# Mutating a nanobody against a pentapeptide repeat protein

The target is a pentapeptide repeat-containing protein from Oscillatoriales. Its site combines hydrophobic side chains on strands with aromatic, polar and charged ones in loops.

Target sequence: MEYIYLTSTELLERYKAGERNFAGIGLKRPSKAGILLKDVDLSGIDLSRANLIGIGLERINLNGAKLQGTWLYNSFLRDVNLSHANLSNANLRRCIWSGVDLSHALMNGTILFESTLRDANLAYTDFEQALLIRSTLRGAINIEHCRMWGAFVLHLFMPDGTVDEGPRFVNYPQCNEQLR

Starting nanobody: QVQLQESGGGLVQPGGSLRLSCAASGFTVRDSWMYWVRQAPEKGLEWVSTIDPEEGTTYYKDSVKGRFTVSRDNAKNTLYLQMNSLKPEDAAQYYCAKLERRFLGGTGRVRLTDYRGQGTQVTVSS

Folding the sequences together gives this model.
């Protein structure tokens, strides 16, 4: 897949100038691991299908962001606001996320594999038909309000640390089983 | 049409070994999320191992880690489970499974299903 790559500085300048459509771009990663963007407002940004592999974000406002089909493989997010974001079909393999607000986020068909969503806010998060494999939701809040119909669960750590071993497809009338 | 055929089960003594095979047709094993599950009498399905299609990385239930190895032969379109140091609690009907993700046009929505073979019986005598 070919990407037009931007630096974080270029992205921020164009966003401040009013641009919102960054669908399909790649972000240049620094040669060193670490936080690429910190303490900025990117609400409503369209990064659908973007290459954000290995990105590090801290205290970023991504409220209402379009992230459909985005590659977030190996990403590190701390205290990021993703409320009302669209993460449908995003690739969240080997992610380490903590304190992320996913309230009202759309995560239909999202691939969550070997990932951590520690201390996330899951109020009204839509995981319908998501892959939830070998991942942890430890410390998450408001899970009782999320939707998981048809999600595939395999070795998933629930908010309280108990393990839903699977393999199983979630049936909404039986979602109370996620409290076991 | 997706088909999975498990074979290689049998009777072994504790500490013995078996190699299970899962011959696949109608899809490419290399490109698929494949997993092994097992079912003992009057118990639910229990996950055993998974192989990730993207990197070929293997994962195991803790109780079988170090004793079982999942692998694939892409030329033969076949998934394997090498089971060593077998214990009585490993006795079960073993199934290989394929997880399918299908895009539902226009909307971007995804539907998940799985396919499973008939299984092969592993018995461990005391």

Numbering runs sequentially along each chain, not by an antibody scheme. All structures and outcomes here are computed predictions, not assay results. Each step mutates the working design, the best binder so far.

## R111S

Problem: What follows when CDR3 Arg111 becomes serine?

Solution: The variant is inferior by the score. Either residue only grazes target Gln129, so local contacts explain little. Elsewhere, binder Tyr35 and Val37 leave target Pro167, hinting at an indirect effect.

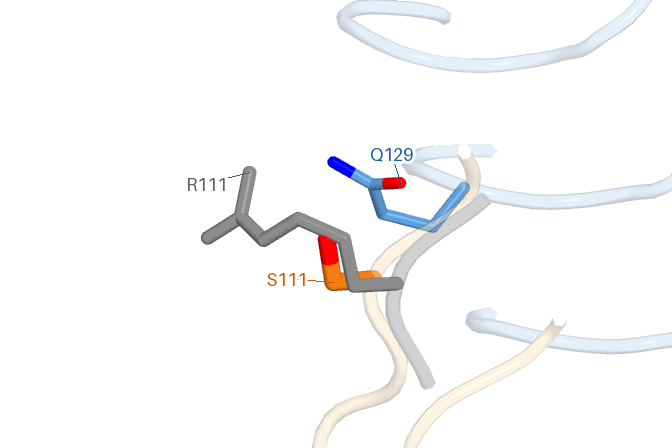
R111S beside target Gln129, with the old side chain gray, the new orange and the target blue. Dashes in these pictures mark polar contacts in a single prediction; only those that persist from model to model count as bonds in the text.

## D52F/R101F/L112V

Problem: How do two phenylalanines and a valine fare?

Solution: They are far inferior by the score, yielding no reliable pose. Binder Asp52 formed a salt bridge with target Arg93, Arg101 hydrogen-bonded to target Gly109, and Leu112 met target Leu131, Phe152 and Phe169. Any of these losses could matter.

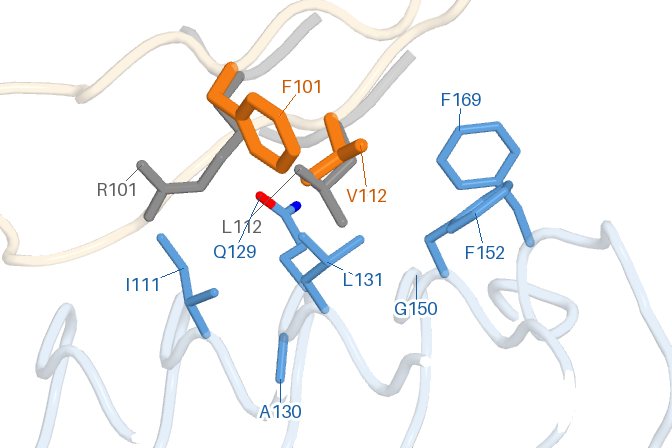
L112V and R101F near target Ile111, Leu131, Phe152 and Phe169.

## R109P

Problem: Does proline suit CDR3 position 109?

Solution: By the score it is far inferior. Binder Arg109 rested against target Asn108; the variant has no dependable placement. Proline restricts the backbone and may distort the loop.

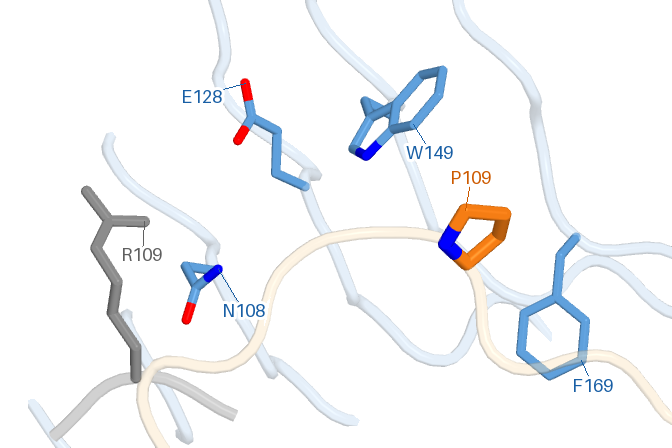
R109P overlaid on the earlier pose, near target Asn108, Glu128 and Trp149.

## Y35R/F103M/R109D

Problem: What about arginine in CDR1 with methionine and aspartate in CDR3?

Solution: The trio is far inferior by the score, and its pose is uncertain. Binder Tyr35 lay against target Phe152 and Pro167, probably poor surroundings for a charge, though the other mutations may contribute.

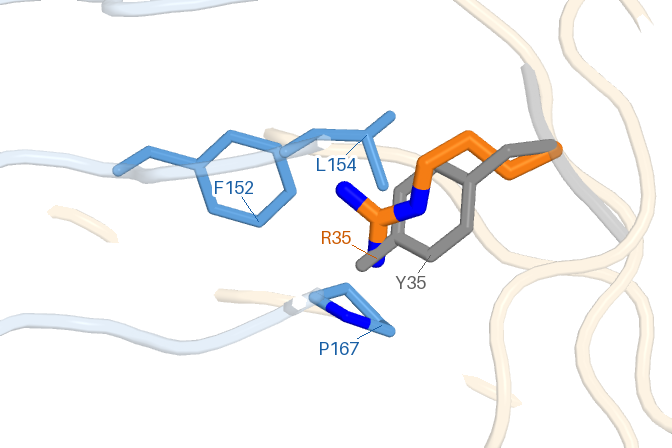
Y35R overlaid on the earlier pose, near target Phe152, Leu154 and Pro167.

## Y35E

Problem: How does glutamate alone do at binder position 35?

Solution: It is far inferior by the score, with no trustworthy pose. A carboxylate probably cannot replace the ring against target Phe152 and Pro167, which offer it no charged partner.

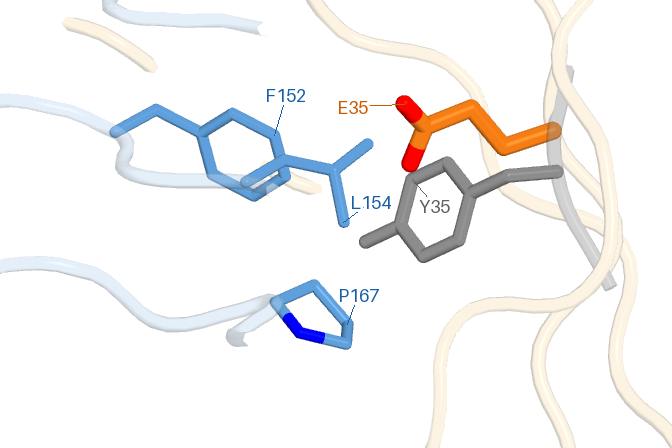
Y35E with target Phe152, Leu154 and Pro167.

## Y35V/D52W/L112Y

Problem: What if the binder loses one aromatic residue and gains two?

Solution: The result is far inferior by the score and cannot be placed reliably. Binder Tyr35's ring and Asp52's charge, which paired with target Arg93, both disappear as position 112 grows. Their effects cannot be separated here.

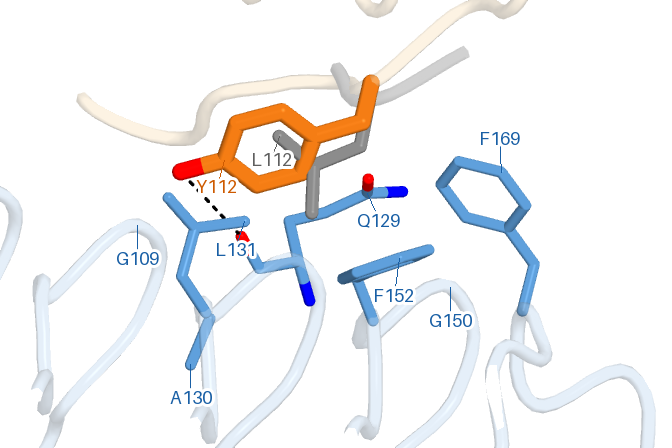
L112Y among target Gln129, Leu131, Phe152 and Phe169.

## D114W

Problem: How does tryptophan compare with CDR3 Asp114?

Solution: Tryptophan is inferior by the score. It keeps target Phe169 and reaches Phe152, but binder Tyr35 and Val37 lose target Pro167. Its bulk may disturb neighboring packing.

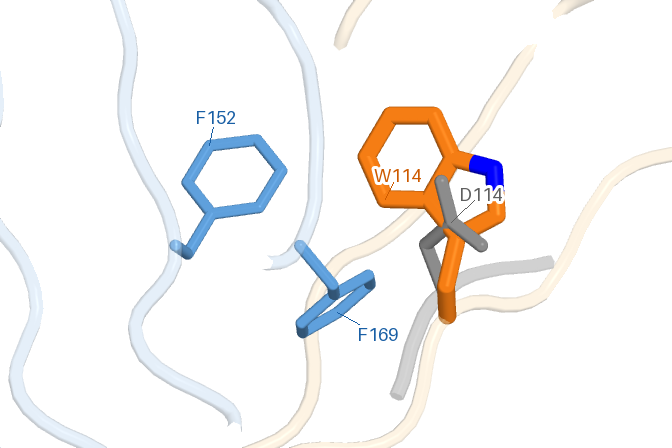
D114W beside target Phe152 and Phe169.

## L99I/G108A/L112G

Problem: What comes of reshaping three CDR3 residues?

Solution: This design is inferior by the score, and its pose shifts. Binder Ile99 loses target Leu131, Ala108 loses a backbone hydrogen bond to target Asn89, and Gly112 has no side chain to cover target Leu131, Phe152 and Phe169. Reduced hydrophobic burial is a plausible cause.

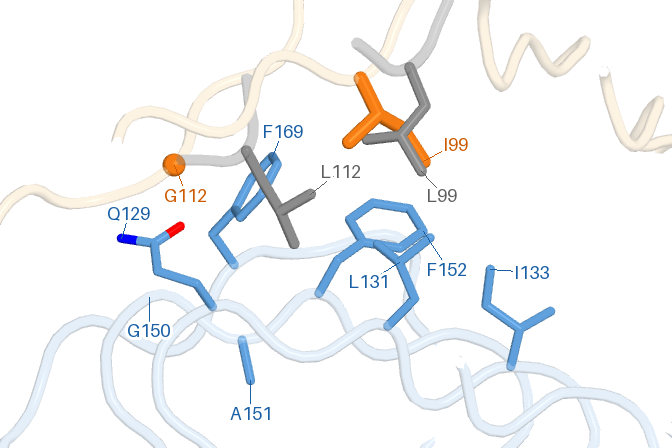
L112G and L99I near target Gln129, Leu131, Phe152 and Phe169.

## E54Y

Problem: What follows when CDR2 Glu54 becomes tyrosine?

Solution: The variant is superior by the score and becomes the working design. Glutamate formed a salt bridge with target Arg93; tyrosine lies against both that arginine and target Phe113. Rings pack well on such flat groups, which apparently outweighs losing this bridge and those of binder Asp52 to target Arg93 and binder Glu55 to target Arg94.

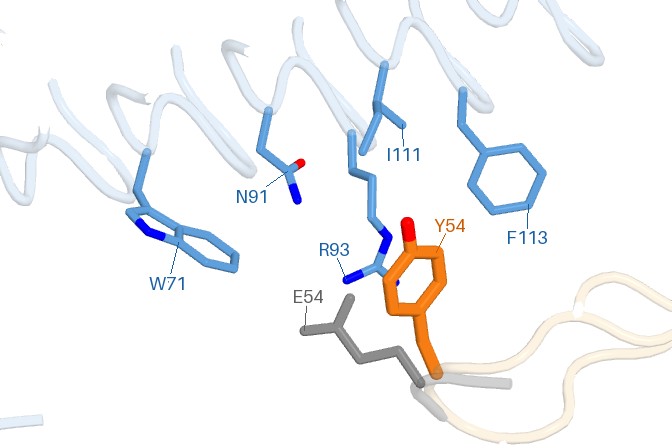
E54Y with target Trp71, Arg93 and Phe113.

## Y54F/Y59R/F103W

Problem: What if both CDR2 tyrosines change, along with CDR3 Phe103?

Solution: By the score, the combination is far inferior. Binder Arg59 pairs with target Glu114 but approaches target Arg94 and Arg134, where repulsion is likely. Binder Phe54 also loses target Phe113, while Trp103 settles against target Asn89. No single cause is isolated.

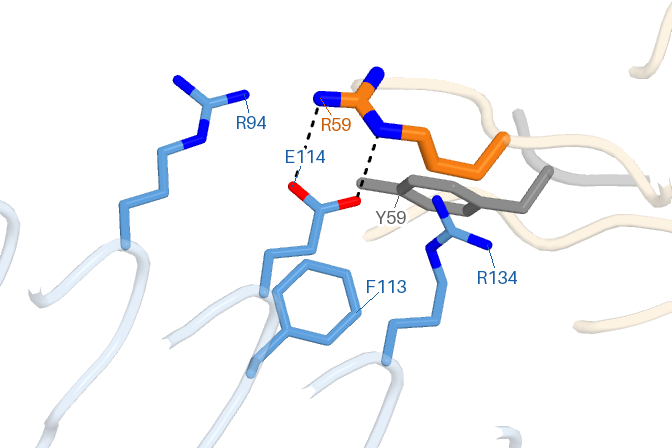
Y59R among target Arg94, Phe113, Glu114 and Arg134.

## D52L/Y54K/E55P

Problem: How do leucine, lysine and proline fare in CDR2?

Solution: Together they are inferior by the score. Binder Leu52 still meets target Phe113, but Lys54 and Pro55 make no lasting contact. Losing a ring and a salt bridge at target Arg93 probably contributes.

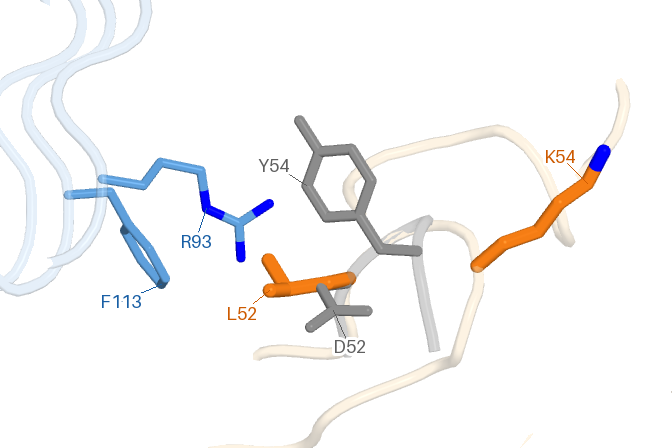
Y54K and D52L near target Arg93 and Phe113, with the old binder overlaid on the new pose.

## W33L/Y59L/V110Y

Problem: What if two binder aromatics become leucines and Val110 becomes tyrosine?

Solution: The set is superior by the score, and all three mutations are kept. Binder Leu33 retains target Ile133 but loses Phe113. Leu59 preserves packing on target Phe113, Glu114 and Arg134 without tyrosine's hydrogen bond. Where valine hardly reached, binder Tyr110 contacts target Gly109 and hydrogen-bonds to Asn89. Binder Asp52 also regains its salt bridge, and Tyr54 trades target Phe113 for Trp71 and Tyr73. Credit belongs to the combination.

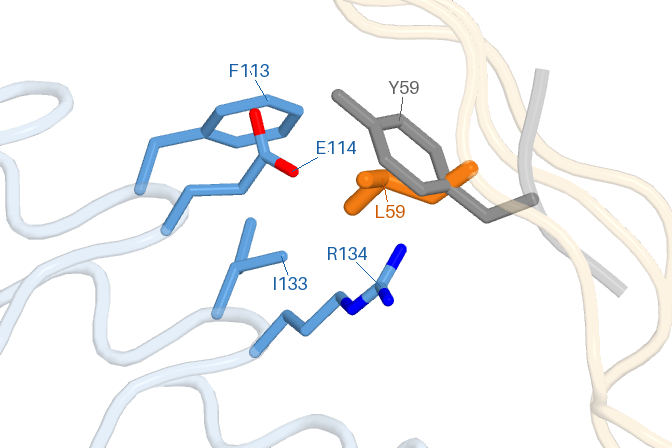
Y59L with target Phe113, Glu114, Ile133 and Arg134.

## L112Y

Problem: How does tyrosine alone do at CDR3 position 112?

Solution: It is superior by the score and is carried forward. The ring keeps leucine's packing on target Gln129, Leu131, Phe152 and Phe169 and adds Ala130 and Ala151, while the backbone hydrogen bond moves from target Gln129 to Gly150. Fuller coverage probably helps, suggesting that Y35V/D52W/L112Y suffered from its other mutations or its different background.

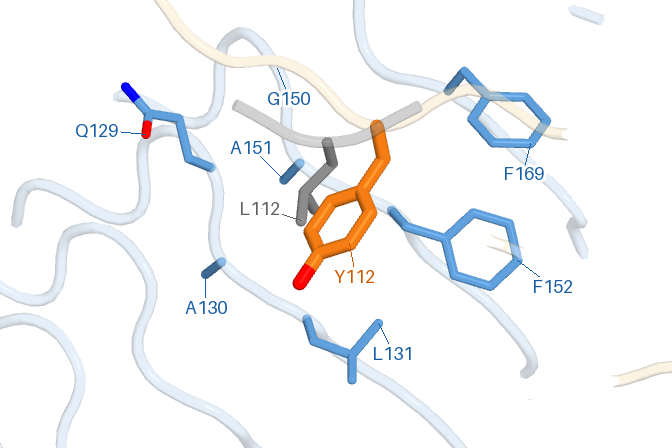
L112Y among target Gln129, Ala130, Leu131, Gly150, Ala151, Phe152 and Phe169.

## L99V

Problem: Does valine suit CDR3 position 99?

Solution: Valine is inferior by the score. Leucine touches target Phe152 and Phe169, whereas valine meets only Phe152, presumably because it is shorter.

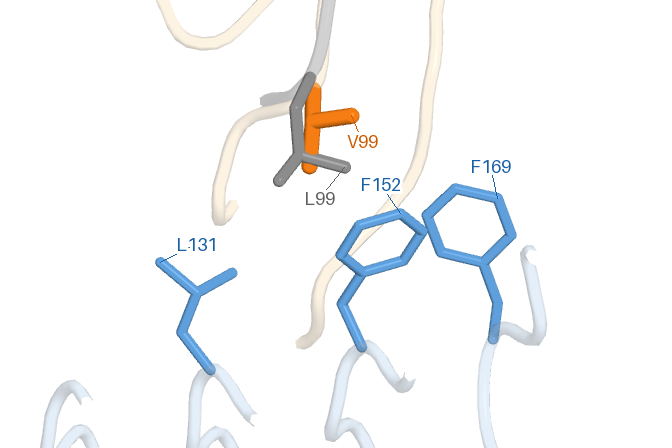
L99V beside target Leu131, Phe152 and Phe169.

## D52K/L59K/L104I

Problem: What about two CDR2 lysines with isoleucine in CDR3?

Solution: The variant is far inferior by the score, with no credible pose. Binder Asp52 faced target Arg93 and Leu59 faced target Arg134, so lysines may be repelled. Altering binder Leu104, which touched target Trp149, could also matter.

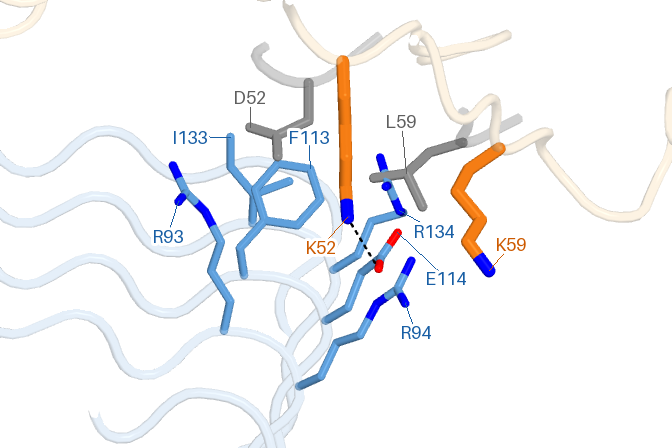
L59K and D52K near target Arg93, Arg94, Glu114 and Arg134.

## L59Y

Problem: What happens when binder position 59 returns to tyrosine?

Solution: The reversion is inferior by the score. Both residues contact target Phe113, Glu114 and Arg134, but binder Leu33 now swaps target Ile133 for Phe113, which binder Thr57 loses. Leucine may accommodate its neighbors better.

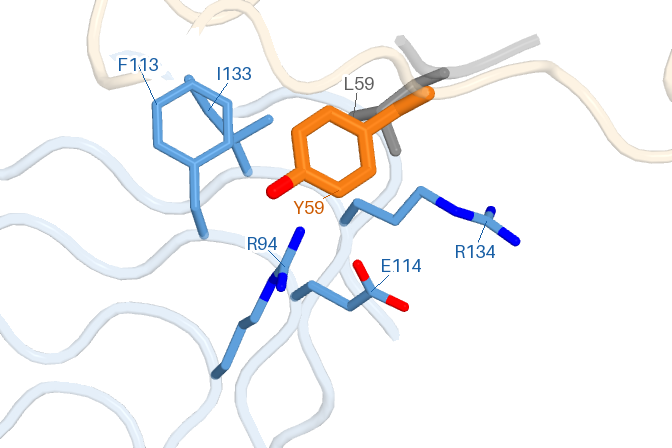
L59Y with target Phe113, Glu114, Ile133 and Arg134.

## L104V/Y110K/Y112P

Problem: How do valine, lysine and proline fare in CDR3?

Solution: By the score they are far inferior. Binder position 104 moves from target Trp149 to Gln129, Lys110 finds no stable partner, and Pro112 reaches only target Gly150 and Phe169. Losing binder Tyr112's broad packing and backbone hydrogen bond is a likely, unisolated contributor.

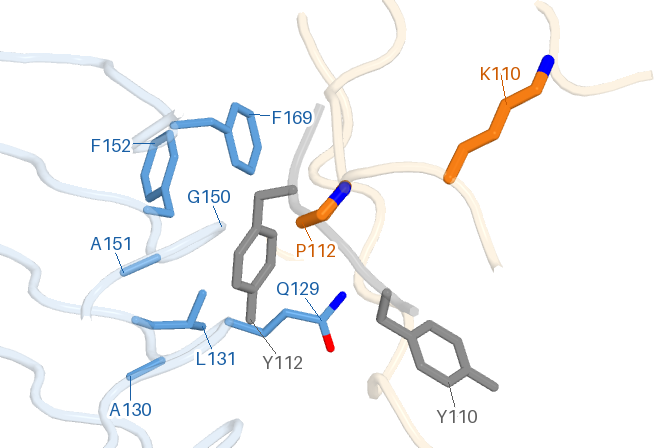
Y112P and Y110K near target Gln129, Gly150, Phe152 and Phe169.

## The resulting design

The best design carries W33L/E54Y/Y59L/V110Y/L112Y. It is far superior to the start by the score, with a confidently predicted interface.

Final sequence: QVQLQESGGGLVQPGGSLRLSCAASGFTVRDSLMYWVRQAPEKGLEWVSTIDPYEGTTLYKDSVKGRFTVSRDNAKNTLYLQMNSLKPEDAAQYYCAKLERRFLGGTGRYRYTDYRGQGTQVTVSS

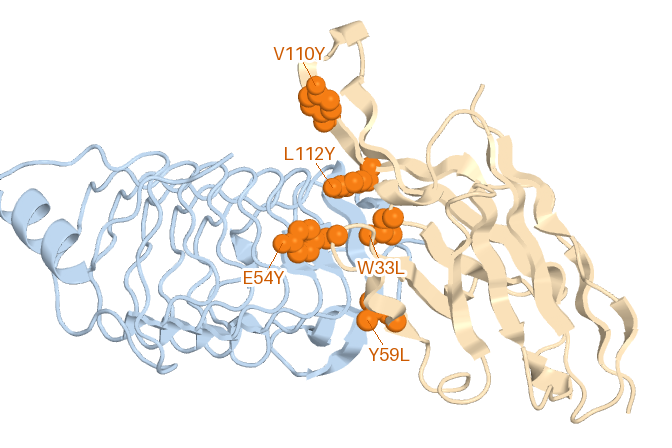
The final complex, with the target pale blue, the binder pale orange and mutated side chains as orange spheres.

## What this target wants

The predictions favor broad hydrophobic coverage around target Leu131, Phe152 and Phe169, supplied by binder Tyr112, Leu99 and Tyr35. Near target Arg93, they favor an acid at binder position 52 and tyrosine at 54; against target Phe113 and Arg134, leucine at 59. Binder Leu33 and Tyr110 are supported only as part of a combination.

They disfavor glutamate at binder position 35, a shorter side chain at 99, proline at 109, serine at 111 and tryptophan at 114. Every variant adding positive charge to CDR2, near the target's arginines, or shrinking position 112 also ranks lower, although each carries other mutations too.